A nanobody against a bacterial DUF4276 family protein

The starting design is a nanobody that lays all three CDR loops against a largely helical face of its target, a bacterial DUF4276 family protein. All structures and outcomes here come from computation, not from experiment.

Target sequence: MKRELVVLVADADAEAVVGTLLSKRHKSLGIKPMMEGKDFVIHKHPNRDSGVRTGAVDFLRPFQRDFRRALVIFDHKGCGAEGKNPQDLEHKLEQELKRNGWRDRCAVIVIEPELEAWVWASLHHIARVAGLTIEDLQGILAKYPKNNLGKPVEPKEAWREVLRRGGRKPSAKIFGELAEGVSLSKCQDRAFRKLVAVLRSWFPS

Starting nanobody: QVQLVESGGGLVQAEGSLRLSCLVSGDDYDFFVLGWYRQAPGKQREFVARILTGTQDSYADSVRGRFTISKDNSKKTLYLQMGSLQPEDTAVYYCRLVDFFDYWGQGTQVTVSS

Computed backbone of the complex, before any changes:
Amino acid sequence: MKRELVVLVADADAEAVVGTLLSKRHKSLGIKPMMEGKDFVIHKHPNRDSGVRTGAVDFLRPFQRDFRRALVIFDHKGCGAEGKNPQDLEHKLEQELKRNGWRDRCAVIVIEPELEAWVWASLHHIARVAGLTIEDLQGILAKYPKNNLGKPVEPKEAWREVLRRGGRKPSAKIFGELAEGVSLSKCQDRAFRKLVAVLRSWFPS
Amino acid sequence: QVQLVESGGGLVQAEGSLRLSCLVSGDDYDFFVLGWYRQAPGKQREFVARILTGTQDSYADSVRGRFTISKDNSKKTLYLQMGSLQPEDTAVYYCRLVDFFDYWGQGTQVTVSS
């Protein structure tokens, strides 16, 4: 009996986000409910983003007969090919996976610049998780250059300041908490939109 | 906003061919999932084919080898080339765009006579 999905991510933070989205946010995503272990498994590459980018084909080879689909997620920042367009990296690795047993059943998501970009979709949720007022959070944000989505260009640096001000340490648990309450429709990042479209196509409710 | 308009349906003899077109109107060309579905009278809508991320195509088992999905970015058009058509391929064919919301066209009728 094949399980539905194997996921390869770079670290525990991405694991927590993806696991929470699949198991707790299925209604908001418009996908069927899925149980970790039974329906999907998430693996972390020991060499993080660059290991995911360069090693996904070999890493995923043993899963080809036991899983219907493969999902590969890594940050553009730290992947070892930052000079390349994120979408080109996605397409290149998808073609490599396709040639190596994942035809019609894989997707690659390259987050630009990094996972923390997705944190910034809902300020009131961030403030609640970090233990800050909206005013405090807006004061922190005012220090950072913004991209065309109104998010910090350096989202990890801004996120670390939020956690420090709120007296919390970075952890995968915090990313799980964020994913549980974040407004998914407000996250307009290209990579997130791709992830949602892929999941909705593969696992319709 | 996004609109999908199908065309190219019609009446065709068994073993014949048709090409369906779906014109996608909207500003954003980074549509990650485009596909074709069909619905025969009295049946539920079913998957036919899709392009995932522009690099991967997949097909229902019943059409694999007979149908080919493709797109032309310059014309903003998704295609379904249908060959070796059989009477059981008779249905209304719908273009679908999957984003955070689903977008569907109005459908185009394909009728395959025996």

Numbering runs sequentially along each chain, not by an antibody scheme. In CDR1, F32 rests on target R190, R193 and K194. In CDR2, L52 covers target V198 and W202, while T53 and T55 hydrogen-bond to target E94. In CDR3, F100 lies against target L184, S185 and V196, and D99 and D102 form salt bridges with target R193 and R200, respectively. Each step edits the parent sequence, meaning the best design so far.

1. S58R with F100V is computed to be strongly unfavorable. In the parent sequence, binder S58 touches target D104 and binder F100 covers the patch around target V196. The variant cannot be placed reliably, so its contacts are unknown. Valine may be too short for that patch, but the arginine could also be responsible.

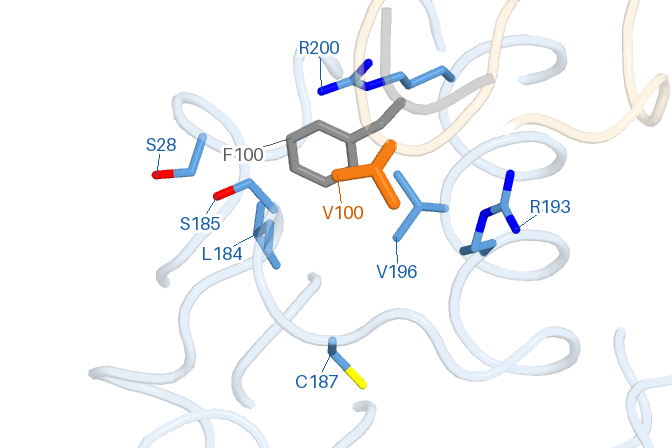
Binder edit F100V, with the old side chain in gray, the new one in orange, and target residues including L184, S185 and V196 in blue. Only one of the repeated predictions is pictured each time, with dashes for its possible hydrogen bonds; the text follows the consensus of the predictions, so the two can differ.

2. Pairing S58N with D102R is computed to be highly unfavorable, and no dependable pose emerges. Binder D102 normally pairs with target R200, so the edit would put two positive charges in place of a salt bridge. Repulsion is a plausible cause, though the change beside target D104 may contribute.

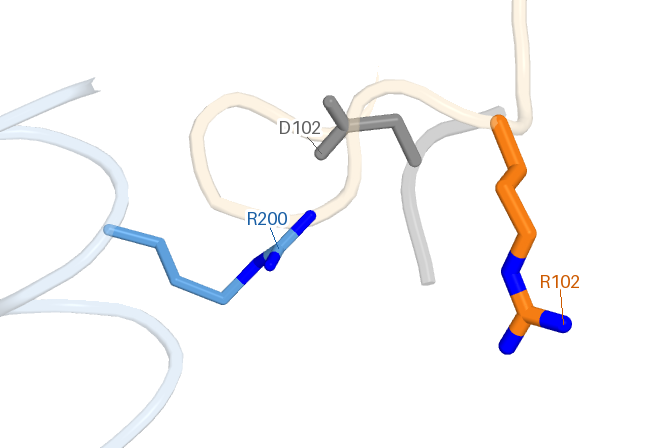
Binder edit D102R beside target R200, with the variant laid onto the earlier design's pose.

3. F100L alone is computed to be strongly favorable and enters the parent sequence. The leucine keeps target S185 and V196, gives up L184, and reaches F192 and R193. Target R193 also gains a salt bridge from binder D30 and packing from binder D99. Leucine probably fits this patch better than a flat ring does, while offering more reach than valine.

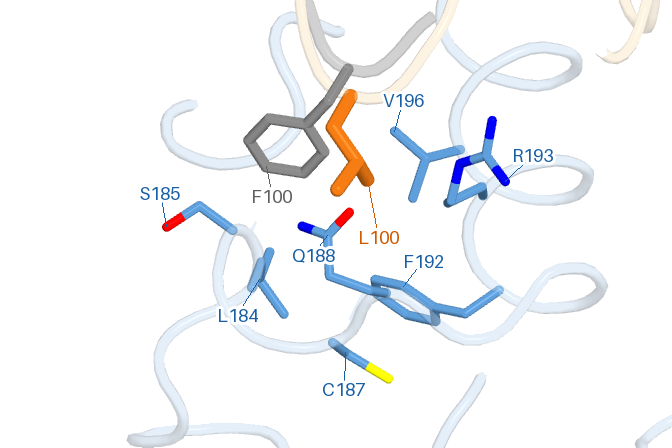
Binder edit F100L among target L184, S185, F192, R193 and V196.

4. F32L and T53G together are computed to be very unfavorable, leaving the nanobody's position uncertain. The parent sequence has F32 against target R190, R193 and K194, while its T53 hydrogen-bonds to target E94 and packs against E94 and K194. Glycine removes that side chain and loosens the backbone, which could explain the loss, but this step isolates neither edit.

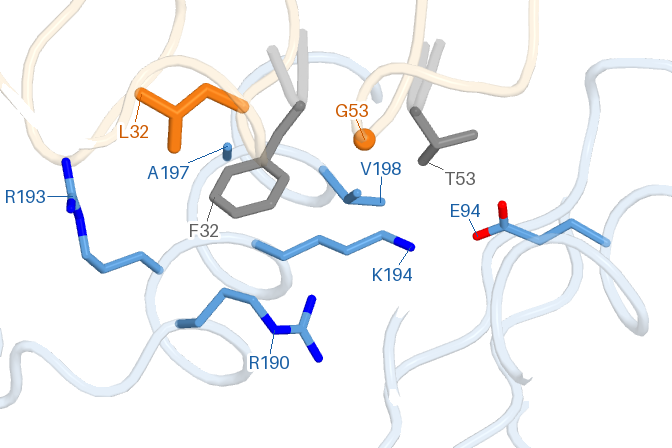
Binder edits F32L and T53G with target E94, R190, R193 and K194.

5. The combination of T53K and D99I is computed to be strongly unfavorable. There is no trustworthy model of the new contacts, but both edits replace polar partners. Isoleucine cannot keep the salt bridge from binder D99 to target R193, and lysine, although opposite in charge to target E94, may be too long for the threonine's place.

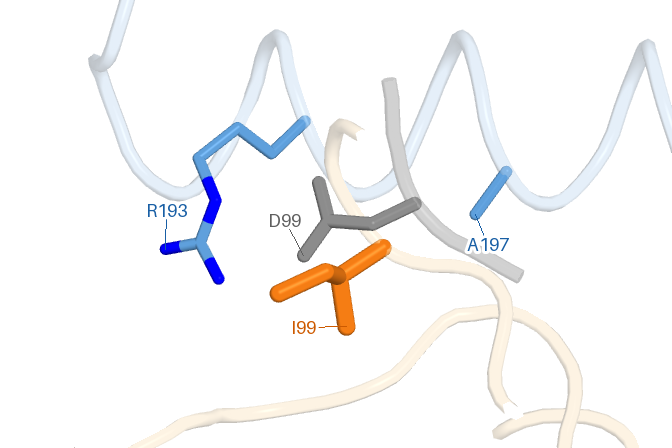
Binder edit D99I near target R193 and A197, overlaid on the earlier design's pose.

6. V33I with V98I is computed to be unfavorable by a wide margin. Both positions keep their contacts around target A197, with I33 adding target V198 and I98 adding target S201. Binder T55 also picks up target Q95. However, binder L52 leaves target V198, and binder T53 loses its hydrogen bond to target E94 and its packing against K194. The added bulk seems to unseat part of CDR2.

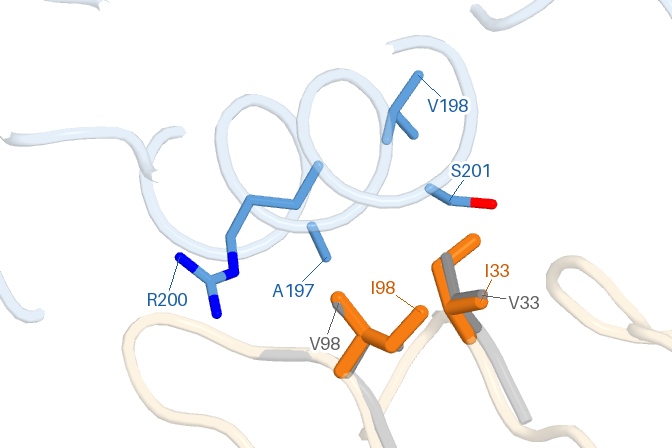
Binder edits V33I and V98I with target A197, V198, R200 and S201.

7. R50L plus D99E is computed to be highly unfavorable, and the complex has no well-defined arrangement. Leucine cannot reproduce the side-chain hydrogen bond from binder R50 to target S201. Glutamate retains the charge of binder D99, but its extra length may spoil the pairing with target R193. Either could account for the result.

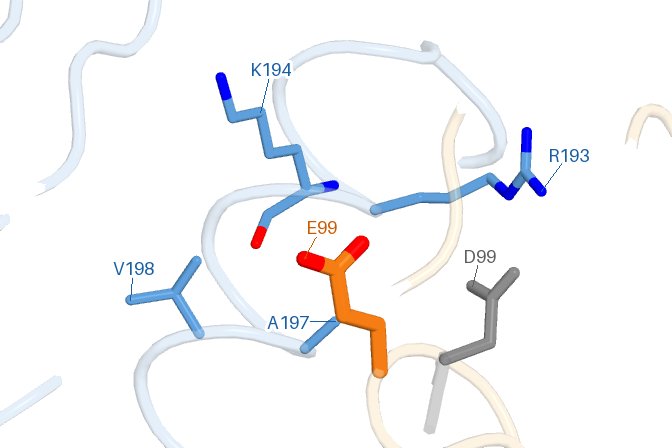
Binder edit D99E near target R193, K194 and A197, placed on the earlier design's pose.

8. On its own, T55R is computed to be strongly unfavorable. In the current parent sequence, T55 hydrogen-bonds through its backbone to target K98. The variant gives no reliable pose to inspect, so one can only infer that a long, positive side chain is hard to accommodate here.

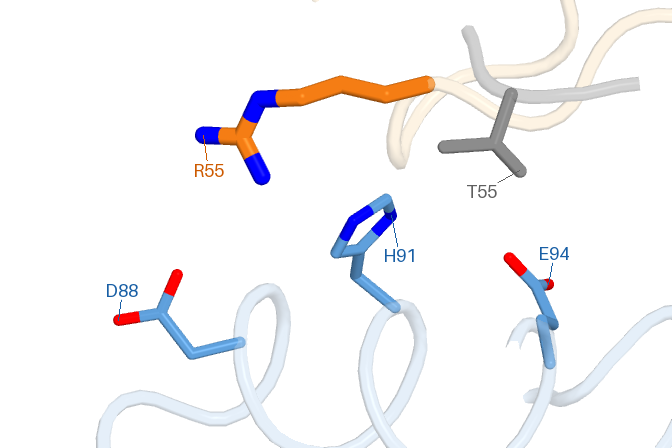
Binder edit T55R with target D88, H91 and E94.

9. F32M with L52P is computed to be very unfavorable, with no convincing placement on the target. Methionine replaces the ring lying against target R190, R193 and K194, and proline replaces the leucine covering target V198 and W202. Proline could both uncover that hydrophobic patch and distort CDR2, although its share of the loss is unknown.

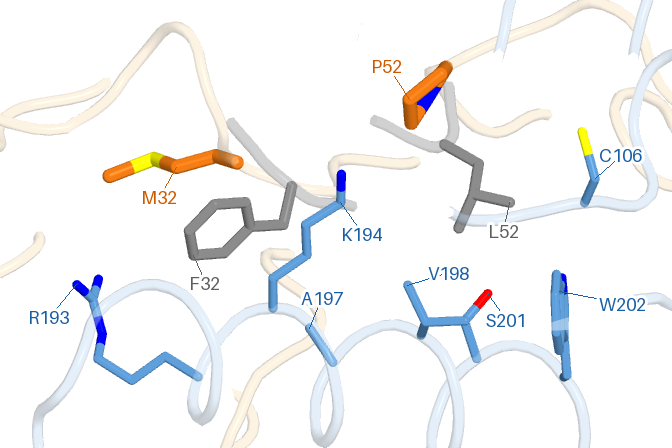
Binder edits F32M and L52P on the earlier design's pose, with target R193, K194, V198 and W202.

10. Q56I and S58E together are computed to be strongly favorable, and both join the parent sequence. Binder position 56 trades hydrogen bonds to the backbone of target D104, R105 and C106 for wider packing, adding E94 and K98 to D104 and C106. Binder S58 has no persistent partner by now, whereas E58 forms a salt bridge with target R69, hydrogen-bonds to W202 and touches D104. Binder T55 gains packing against target E94 and Q95, and binder R64 pairs with target D104. These gains apparently outweigh lost contacts at target S201 and R193, but the credit cannot be divided between the edits.

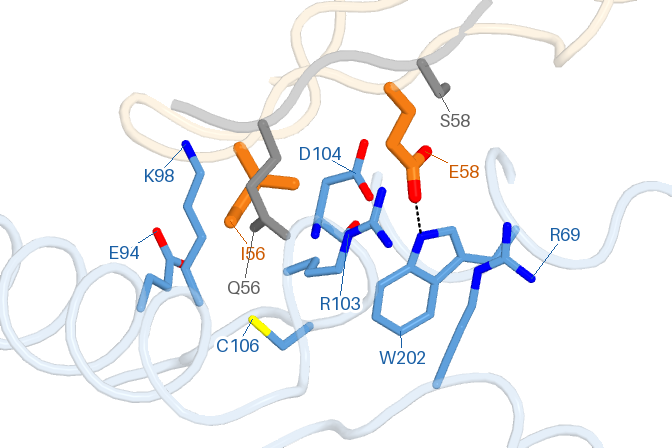
Binder edits Q56I and S58E with target R69, E94, K98, D104, C106 and W202.

11. F32Y with F101Y is computed to be essentially neutral, so the parent sequence stands. Binder position 32 now only grazes target R193 with either ring. Binder F101 rests against target S185, while Y101 just brushes S185 and R200. The added hydroxyls appear to find nothing useful to do.

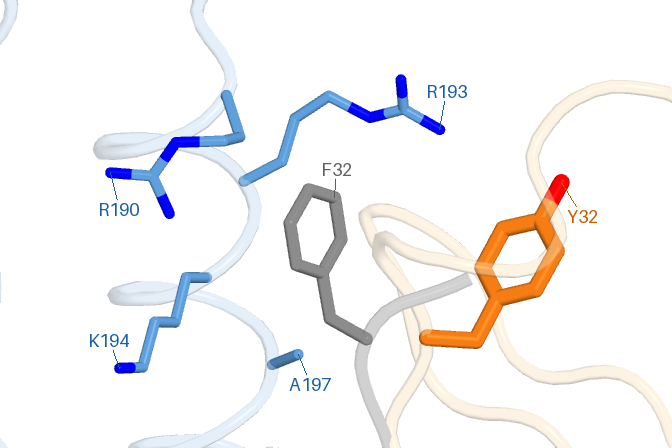
Binder edit F32Y with target R190, R193, K194 and A197.

12. T53S combined with D57G is computed to be strongly unfavorable. Serine keeps the hydrogen bond to target E94 but loses the packing against E94 and K194. Binder T55 also lets go of target E94, and target V198 passes from binder L52 to V33. Binder position 57 hardly meets target D104 either way. This suggests that the threonine's methyl group helps seat the loop, though added flexibility from glycine could matter too.

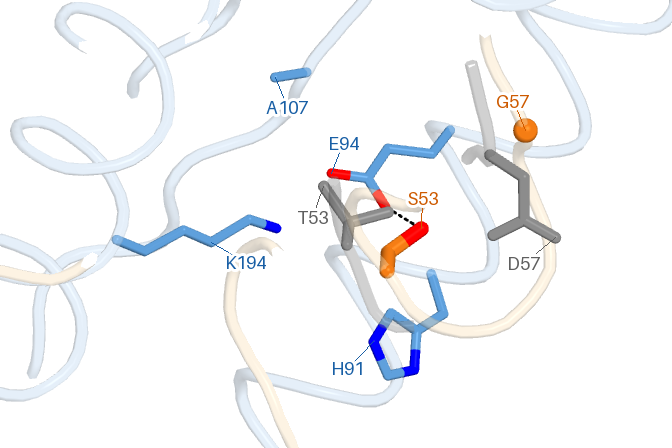
Binder edits T53S and D57G with target H91, E94, A107 and K194.

13. V98N and D102W are computed to be highly unfavorable as a pair. Asparagine exchanges packing against target A197 and R200 for a hydrogen bond to S201. Tryptophan lies against target R200 but forfeits the salt bridge, and binder L100 comes off target S185. The new contacts seem poor compensation, even though binder R96 no longer sits near the like charge of target R200.

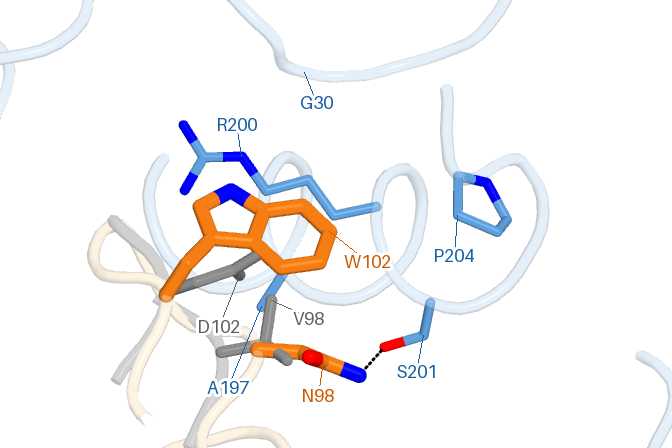
Binder edits V98N and D102W with target A197, R200 and S201.

14. F32L with T55V is computed to be favorable, and both edits pass into the parent sequence. Binder L32 settles against target R193, which the phenylalanine only skims. Binder V55 gives up the hydrogen bond to target E94 but adds H91 to its packing against E94 and Q95, while binder I56 loses touch with target E94. Position 55 thus seems to need compactness more than a hydroxyl. That F32L is accepted here also casts suspicion on T53G in step 4, albeit in a different background.

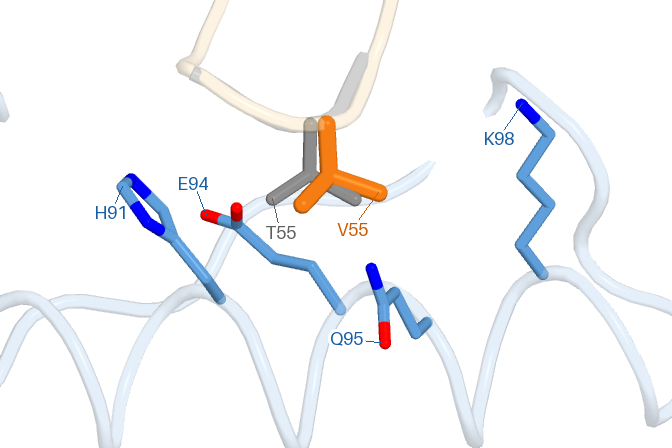
Binder edit T55V with target H91, E94, Q95 and K98.

15. L32F with T53V is computed to be strongly unfavorable. The restored ring spreads over target R190, R193 and K194, but binder F31 loses target R190 and R193. Valine drops the threonine's contacts with target E94 and K194, leaving a hydrogen bond from its backbone to target H91. Binder I56 regains target E94, while binder E58 loses its bond to target W202. Since earlier parent sequences tolerate F32, the missing hydroxyl is the likelier cause.

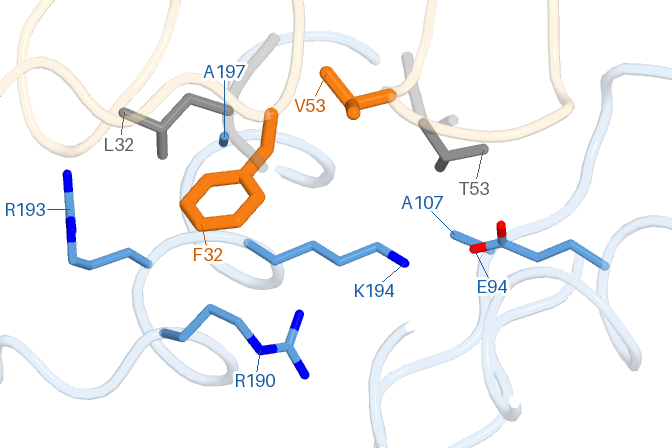
Binder edits L32F and T53V with target E94, R190, R193 and K194.

The best design is the product of step 14, carrying F32L, T55V, Q56I, S58E and F100L. It is computed to be far more favorable than the start, and its interface is predicted with confidence.

Final nanobody: QVQLVESGGGLVQAEGSLRLSCLVSGDDYDFLVLGWYRQAPGKQREFVARILTGVIDEYADSVRGRFTISKDNSKKTLYLQMGSLQPEDTAVYYCRLVDLFDYWGQGTQVTVSS

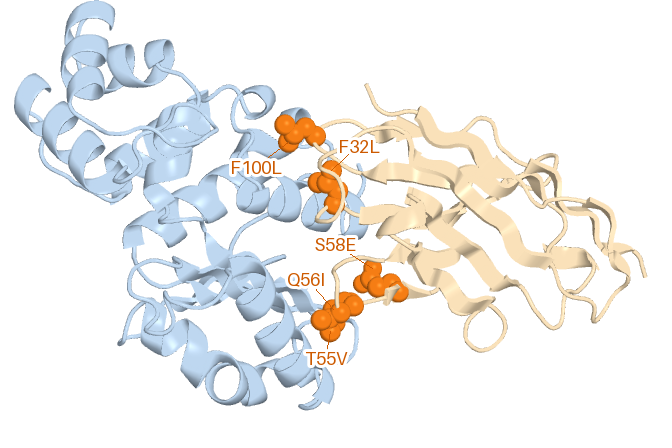
The whole final complex, with the target in pale blue, the binder in pale orange, and side chains that differ from the start as orange spheres.

Against this target, the predictions favor acidic side chains facing its arginines, with moderately sized aliphatic ones packed alongside. Binder D28 and D99 pair with target R193, where binder F31 and L32 also pack, and binder D102 pairs with target R200. Leucine is the preferred residue among those tried at binder position 100, against target S185 and V196, and is the only gain traced to a single edit. Binder V33 and V98 suit the surface over target A197.

In CDR2, the predictions favor leucine at 52 over target V198 and W202, and threonine at 53, apparently for both its hydroxyl and its methyl group, beside target E94 and K194. They favor branched hydrophobic residues at binder 55 and 56, and glutamate at 58 within hydrogen-bonding reach of target W202, with binder R50 retained against target S201. They argue against arginine at binder 55 and, less certainly because the edits come in pairs, against replacing binder T53, D99 or D102, enlarging both valines over target A197, or putting glycine or proline at the CDR2 positions where they were tried.